Designing a Minibinder for a DUF1492 Domain-Containing Protein

A tyrosine on a short loop marks this site on the target, a DUF1492 domain-containing protein. Hydrophobic helix faces and charged side chains lie nearby, and a 91-residue minibinder reaches across them. All structures and binding effects here are model predictions, and experiments might show otherwise.

Target sequence: MNKHQVAAKKYLSQAFGLNQRIESKLGQIEELHDLATKATVTYSDMPRNPNKGHSRLEDAVIKIIELENEINKDMVELVELKKDIIRRIKAVESTELQTVLELRYLSYMRWEEIAIELGYGIDNVFRLHRNALDEIKIPKTIQ

Starting binder: MSEEEEEEEEEEELELGIVLQLLSFMLRIKKLYPNGIQEFNEIIEFASKKIKREITLEEVEKYGKMMRKRMKGEEEELLGGDDEEEEYEEQ

Predicted structure:
């Protein structure tokens, strides 16, 4: 890949990274919620000190709230990023090239799935991908 | 007349995929709370009216499951994706 193609791929991949970050935080919330629920119904820490046991539950609830706030901010950022990515993909002249980018960077399809979906060989998909990246205009990040 | 407001509305269409992804995240949080599903149904109705397309809870759940599966497999591929593409280029 040339320098522009690498930068375009990096820019378009930001949505996947942010999406994965949200998924990770959601998993953490679900895990903390399960632990808190089980602690109140079926398990309490050994009664070494009653105040210490309920402090662990409070810490879990506080962490859940923090994660929810972080997820809300991440979701706003994800919407704005995806809107920009979609706009730049739609500026590519060829619908065939647009489709490759949409399947890869918005739907997160594997290269093999994209090849099957389009009815192409994998080498042809990679060629289309590079051609599509050439047409992507990247925001100036201030140089 | 404010052209700026018109143009922003026209240029920033919400894609169905963005809406379904956000709803899938919200649903996972809402499912943890007693009244969460009822609140979520109100959110779906609002979103459906906004994009003029009926969205169902089942559709949101299916979309979220699909995306999670893709992200798990794609995490491995994206982290090594340049290497795979380079290997194919040698042919």
């Amino acid at each position: 890949m040339n320098k522009h193609q690498v930068a375009a791929k990096k820019y378009l991949s930001q949505a996947f990274g942010l999406n994965q970050r949200i998924e990770s935080k959601l998993g953490q919330i679900e895990e903390l919620h399960d632990l808190a629920t089980k602690a109140t119904v079926t398990y309490s820490d050994m009664p070494r000190n009653p105040n210490k046991g309920h402090s662990r539950l409070e810490d879990a609830v506080i962490k859940i709230i923090e994660l929810e706030n972080e997820i809300n901010k991440d979701m706003v950022e994800l919407v704005e990023l995806k809107k920009d990515i979609i706009r730049r993909i739609k500026a590519v002249e060829s619908t065939e090239l647009q489709t490759v980018l949409e399947l890869r960077y918005l739907s997160y399809m594997r290269w093999e799935e994209i090849a099957i979906e389009l009815g192409y060989g994998i080498d042809n998909v990679f060629r289309l991908h590079r051609n599509a990246l050439d047409e992507i205009k990247i925001p100036k990040t201030i140089q | 007349m404010s052209e700026e407001e018109e143009e922003e509305e026209e240029e920033e269409e919400l894609e169905l995929g963005i809406v379904l992804q956000l709803l899938s995240f919200m649903l996972r949080i809402k499912k943890l709370y007693p009244n969460g599903i009822q609140e979520f149904n109100e959110i779906i109705e609002f979103a459906s009216k906004k994009i003029k397309r009926e969205i169902t809870l089942e559709e949101v759940e299916k979309y979220g499951k699909m995306m999670r599966k893709r992200m798990k497999g794609e995490e491995e591929e994206l982290l090594g994706g340049d290497d795979e593409e380079e290997e194919y280029e040698e042919q």

The binder's first helix lies along target L26, M75 and V79. Its third helix covers the loop tyrosine, target Y108, and its acidic tail trails beyond. Each mutant changes the baseline, the best binder so far, and is compared with it.

Problem: How is predicted binding affected by E10H+M71A+D82Q?

Solution: Positively, so this mutant becomes the baseline. In the first helix, H10 hydrogen-bonds to target E102, where glutamate had no steady contact and would bring a like charge. In the third, A71 gives up methionine's packing around target F16 and Y108, while tail Q82 loses a salt bridge to target K9. The new hydrogen bond may outweigh these losses, but no change is isolated.

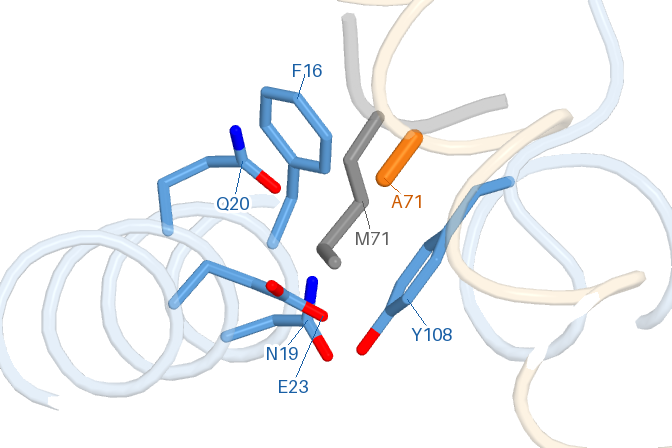
M71A beside target F16, N19, Q20, E23 and Y108, with the old side chain gray, the new one orange and target residues blue. These views use one predicted model apiece and draw its polar contacts as dashes; the text follows the consensus of the predictions, so the two can differ.

Problem: Is L14D+E15R+R70F expected to be affinity-enhancing or affinity-reducing?

Solution: It is expected to be strongly reducing. No reliable pose emerges, so only the old contacts offer clues. Binder L14 rests against target I86, E102 and L106, a partly oily, partly acidic patch that probably suits aspartate poorly. Binder R70 lies along the target's Y108 loop, while E15 only grazes target I86.

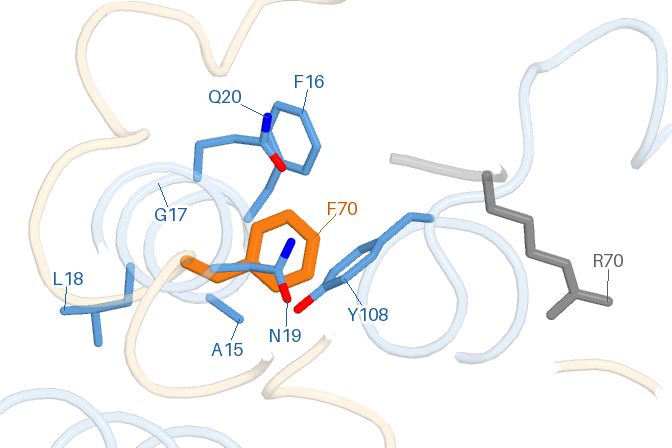
R70F laid onto the baseline pose, near target F16, N19, Q20 and Y108.

Problem: Following L14V+E15M+Y33V, how does predicted binding compare with the baseline's?

Solution: It is worse. The shorter V14 keeps target I86 but no longer reaches E102 or L106. Just past the first helix, V33 loses tyrosine's hydrogen bond to target E68. M15 adds packing against target I86, apparently too little to compensate.

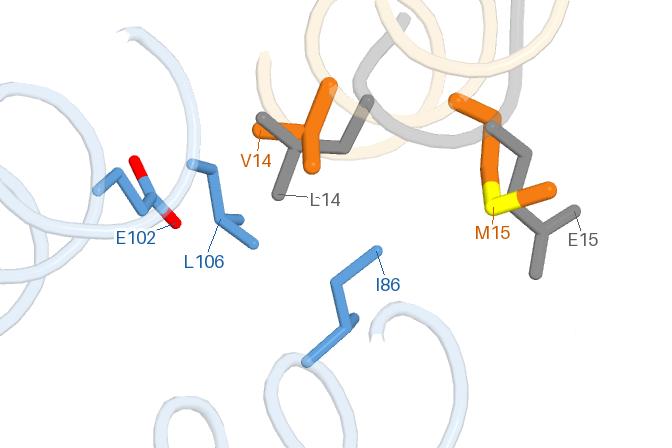
L14V+E15M with target I86, E102 and L106.

Problem: Does E15D+E74D+E85T reduce the binder's predicted affinity?

Solution: Yes, it does. In the third helix, E74 lies against target F16, R104 and Y108, whereas D74 trades these for a salt bridge to target R110. T85 loses the tail's salt bridge to target R130, and D15 makes no steady contact. Position 74 may need length to reach the aromatic rings.

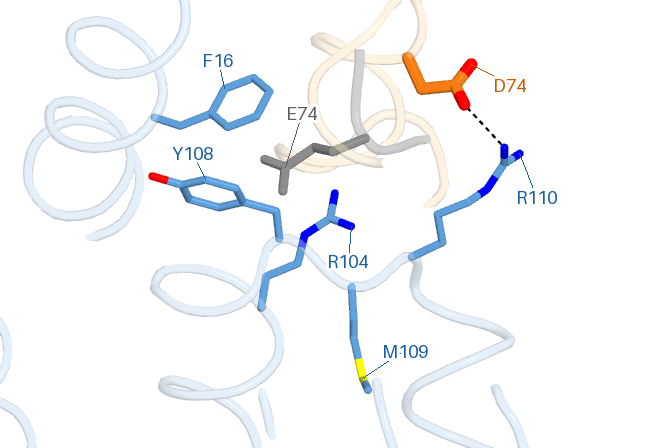
E74D among target F16, R104, Y108 and R110.

Problem: How is modelled binding affected by F25W+E74M+Y88K?

Solution: It isn't, really, and the baseline stays. In the first helix, W25 keeps phenylalanine's contacts with target I22, L26 and M75 and adds others, including a hydrogen bond to E23, though binder M26 loses target M75. M74 preserves glutamate's packing, suggesting that charge is dispensable there. Neither residue at tail position 88 holds the target.

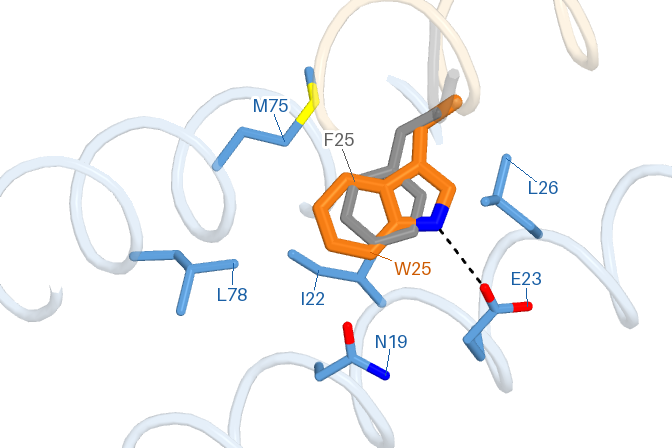
F25W against target I22, E23, L26 and M75.

Problem: Is L14E+E77H+E84H+E85N expected to enhance or reduce affinity?

Solution: It is expected to reduce it. E14 loses target L106 and puts a negative charge beside target E102. In the third helix, H77 gives up the salt bridge to target R104 and the hydrogen bond to the W111 backbone. H84 and N85 both leave target F126. Charge repulsion and lost anchoring could each contribute.

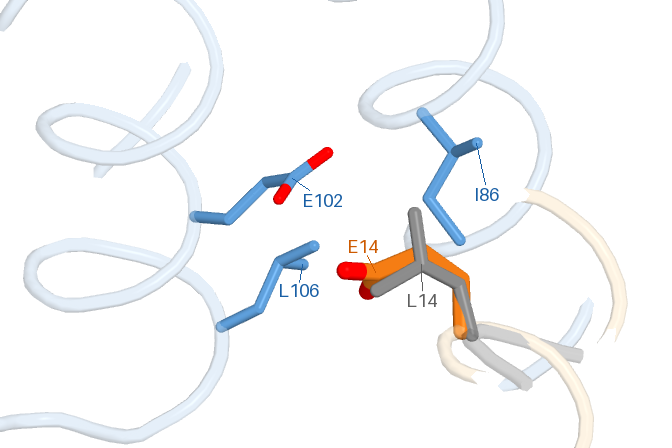
L14E beside target I86, E102 and L106.

Problem: Following R70Y+D83E+E85Q, how is the binder predicted to compare with the baseline?

Solution: It is predicted to bind far worse. Tail D83 pairs with target K9 and R104 and hydrogen-bonds to W111, but E83 keeps none of this despite its identical charge, so geometry may matter. Q85 loses the salt bridge to target R130, and Y70 exchanges target S107 for E113.

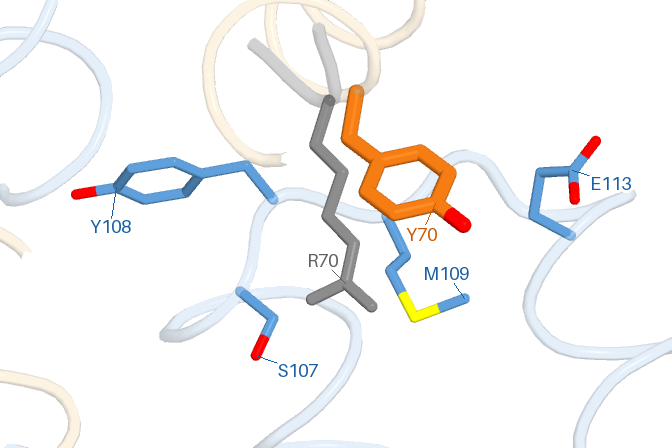
R70Y with target S107, Y108, M109 and E113.

Problem: Does H10T+I18E+R70Y+E85S lower the expected affinity?

Solution: Yes, sharply, and the complex cannot be modelled with confidence. In the baseline, binder I18 sits against target V79 and K82, where glutamate could pay a cost for burying its charge. The mutant also replaces the binder's partners for target E102, the Y108 loop and R130, so the cause remains open.

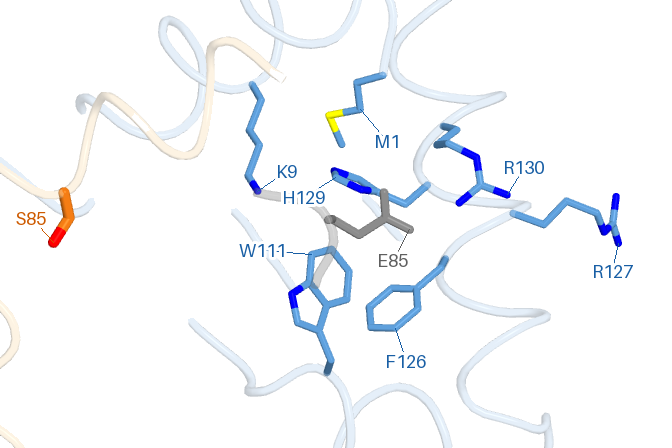
E85S laid onto the baseline pose, near target M1, F126, H129 and R130.

Problem: How does R28L+R70G+E74D affect computed binding?

Solution: Negatively. In the first helix, L28 still touches target L26 but cannot replace arginine's salt bridges to E23 and E30. G70 only brushes the target loop, and glycine tends to loosen helices. D74 pairs with target R104 but again misses F16 and Y108, and it sits near the like-charged E112.

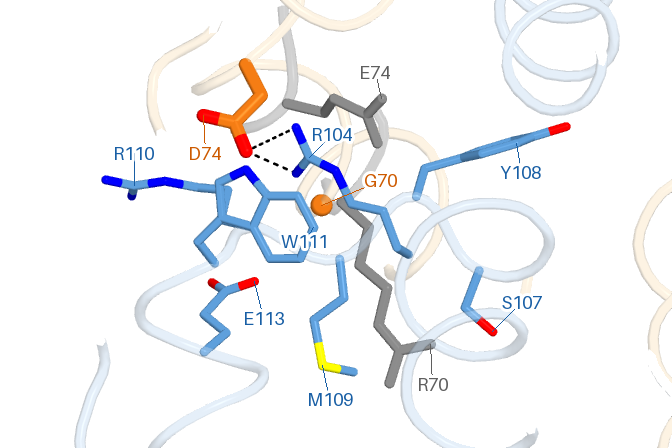
E74D+R70G along target R104, S107, Y108 and R110.

Problem: Is E11F+R28V+Y33I+E84M expected to be affinity-enhancing or affinity-reducing?

Solution: It is expected to be greatly reducing. F11 loses the first helix's salt bridge to target K90, V28 those to target E23 and E30, and I33 the hydrogen bond to target E68. I33 gains packing on target I64, and M84 on target W111 and I122, but these oily contacts seem a poor exchange for the polar pairs.

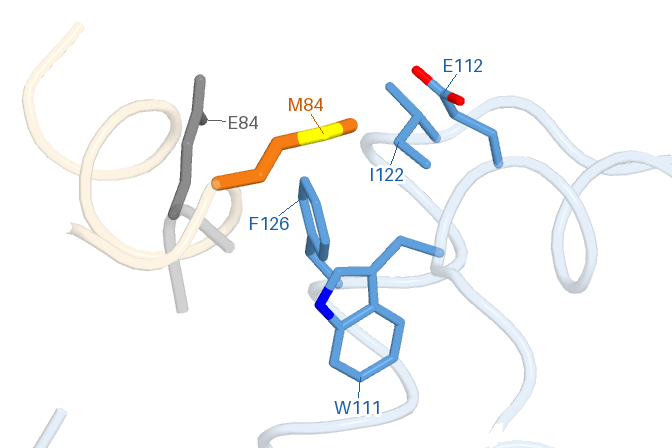
E84M among target W111, E112, I122 and F126.

Problem: Following Q21F+E84D+E90N, how does modelled binding compare with the baseline's?

Solution: It is weaker. In the first helix, Q21 hydrogen-bonds to target N19 and K82. F21 presses against both and reaches target L78 and Y108, but its ring may leave those polar groups unsatisfied. D84 loses target F126, while position 90 stays free of the target.

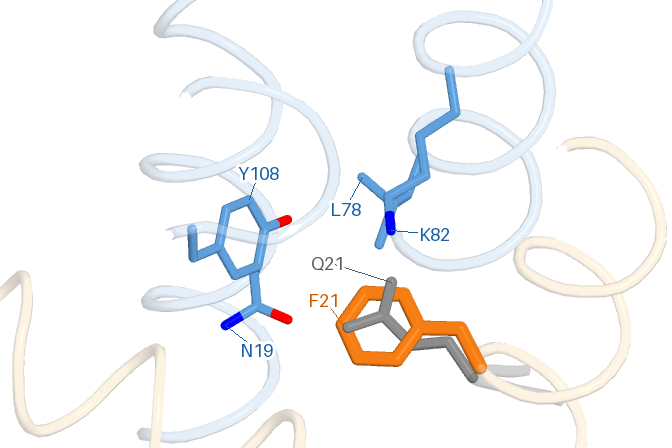
Q21F among target N19, L78, K82 and Y108.

Problem: Does E11S+F25I+E75I reduce predicted affinity?

Solution: Yes. S11 turns the salt bridge with target K90 into a hydrogen bond, and I75, in the third helix, loses the hydrogen bond to target Q20. I25 touches the same target residues as phenylalanine, so any cost of its smaller size is not evident from the contacts.

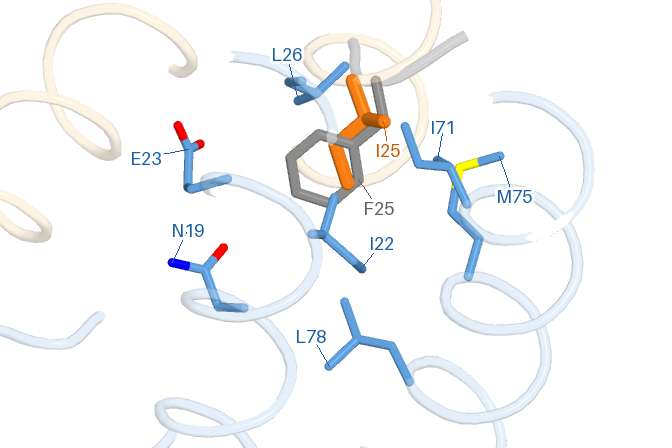
F25I against target I22, L26 and M75.

Problem: How is expected binding affected by E11P+F25H+E77F+E85V?

Solution: Very negatively. P11 loses target K90 and may distort the helix, since nearby H10 and L14 both lose target E102. H25 hydrogen-bonds to target N19 but brings a polar ring into an oily patch. F77 touches target R104 without a salt bridge, and V85 lets go of the target.

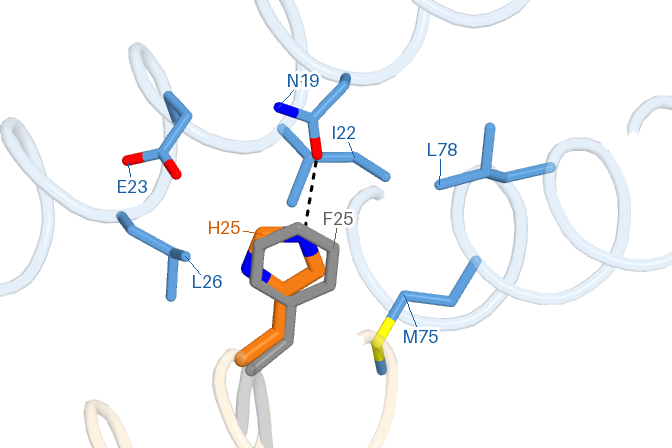
F25H with target N19, I22, L26 and M75.

Problem: Is L22I+R70N+E74Q+E75Q expected to enhance or reduce affinity?

Solution: It is expected to enhance it, and this mutant becomes the baseline. N70 hydrogen-bonds to the backbone of target S107. Q74 keeps glutamate's packing and adds hydrogen bonds to the backbone of target Y108 and M109. Q75 moves from target Q20 to F16, while binder I22 keeps leucine's contacts with target M75 and V79. Amides both donate and accept hydrogen bonds, which plausibly suits an exposed loop backbone, though the credit cannot be divided.

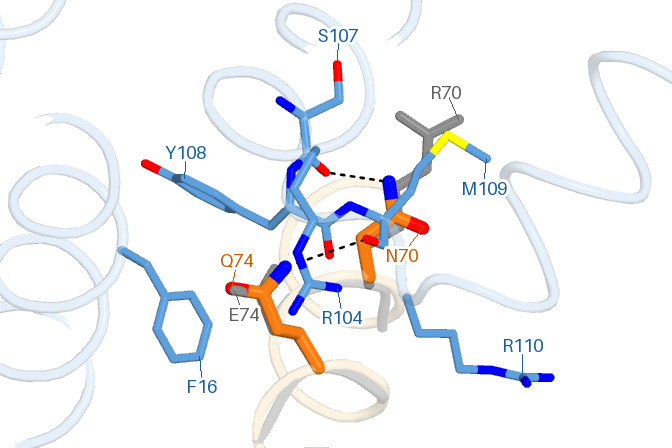
E74Q+R70N along target F16, R104, S107, Y108 and M109.

Problem: Following L32Q+L78K+E85L+E89H, how is the binder predicted to compare with the baseline?

Solution: It is predicted to bind comparably, and the baseline stays. At the first helix's end, Q32 loses a backbone hydrogen bond to target H33 but still touches it and adds E30. Binder K78 lies against target F16 as leucine does. E85 and E89 only graze the target in this baseline, so losing their contacts probably costs little.

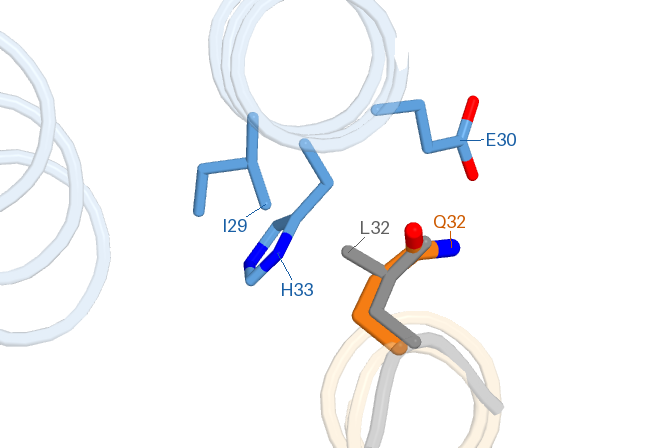
L32Q near target I29, E30 and H33.

Problem: Does L32K+E86A+E87D reduce the computed affinity?

Solution: No, it leaves it about the same, and the baseline stays. Like glutamine, K32 rests against target E30 and H33. A86 loses a salt bridge to target K9, and D87 a backbone hydrogen bond to target M1. These outer tail contacts appear dispensable.

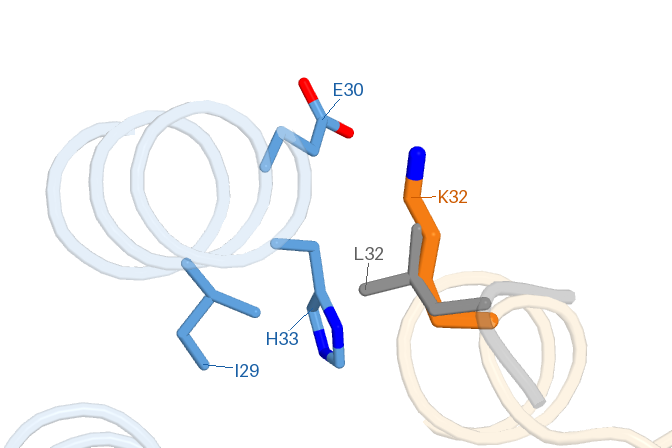
L32K near target I29, E30 and H33.

Problem: How is predicted binding affected by Q21E+E77D+E84A?

Solution: Hardly at all, so the baseline stays. E21 keeps the hydrogen bond to target N19 and forms a salt bridge with K82. D77 retains target R104 and W111 and adds a salt bridge to R110. A84 loses target M1, F126, H129 and R130, so gains and losses may cancel.

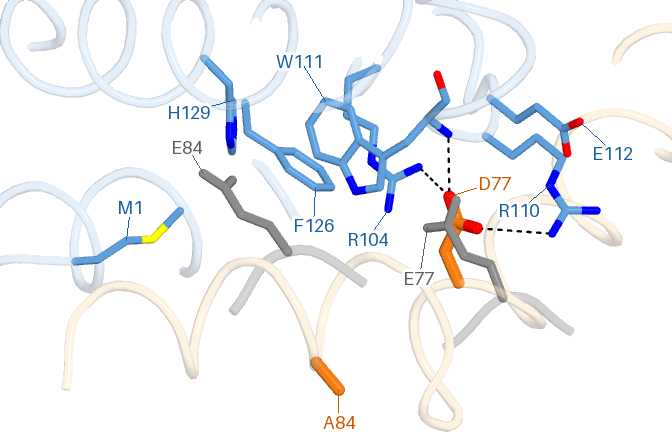
E77D+E84A with target R104, R110, W111, F126 and H129.

The best design overall has a confidently predicted interface and carries E10H+M71A+D82Q together with L22I+R70N+E74Q+E75Q.

Final binder: MSEEEEEEEHEEELELGIVLQILSFMLRIKKLYPNGIQEFNEIIEFASKKIKREITLEEVEKYGKMMRKNAKGQQEELLGGQDEEEEYEEQ

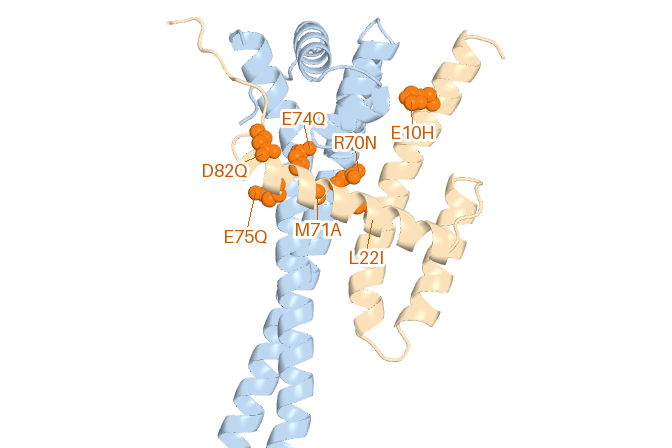
The final complex, with the target pale blue, the binder pale orange and side chains that differ from the start as orange spheres.

Because every mutant combines changes, preferences at single positions are inferences. Along the binder's first helix, the predictions favor a hydrophobic stripe: leucine at 14, isoleucine at 18 and 29, leucine or isoleucine at 22, and phenylalanine or tryptophan at 25. These cover target L26, I71, M75, V79, I86 and L106. Around the stripe they favor polar partners: H10 for target E102, E11 for target K90, glutamine or glutamate at 21 for target N19 and K82, R28 for target E23 and E30, and Y33 for target E68.

In the third helix and tail, the predictions favor N70 and Q74 against the backbone of the target's Y108 loop, with an acid at 77 and aspartate at 83 facing target R104 and W111. Binder positions 32 and 78 and the outer tail appear tolerant. The predictions disfavor acids at 14 or 18, aromatics or glycine at 70, aspartate at 74, and hydrophobic replacements for the polar partners around the stripe.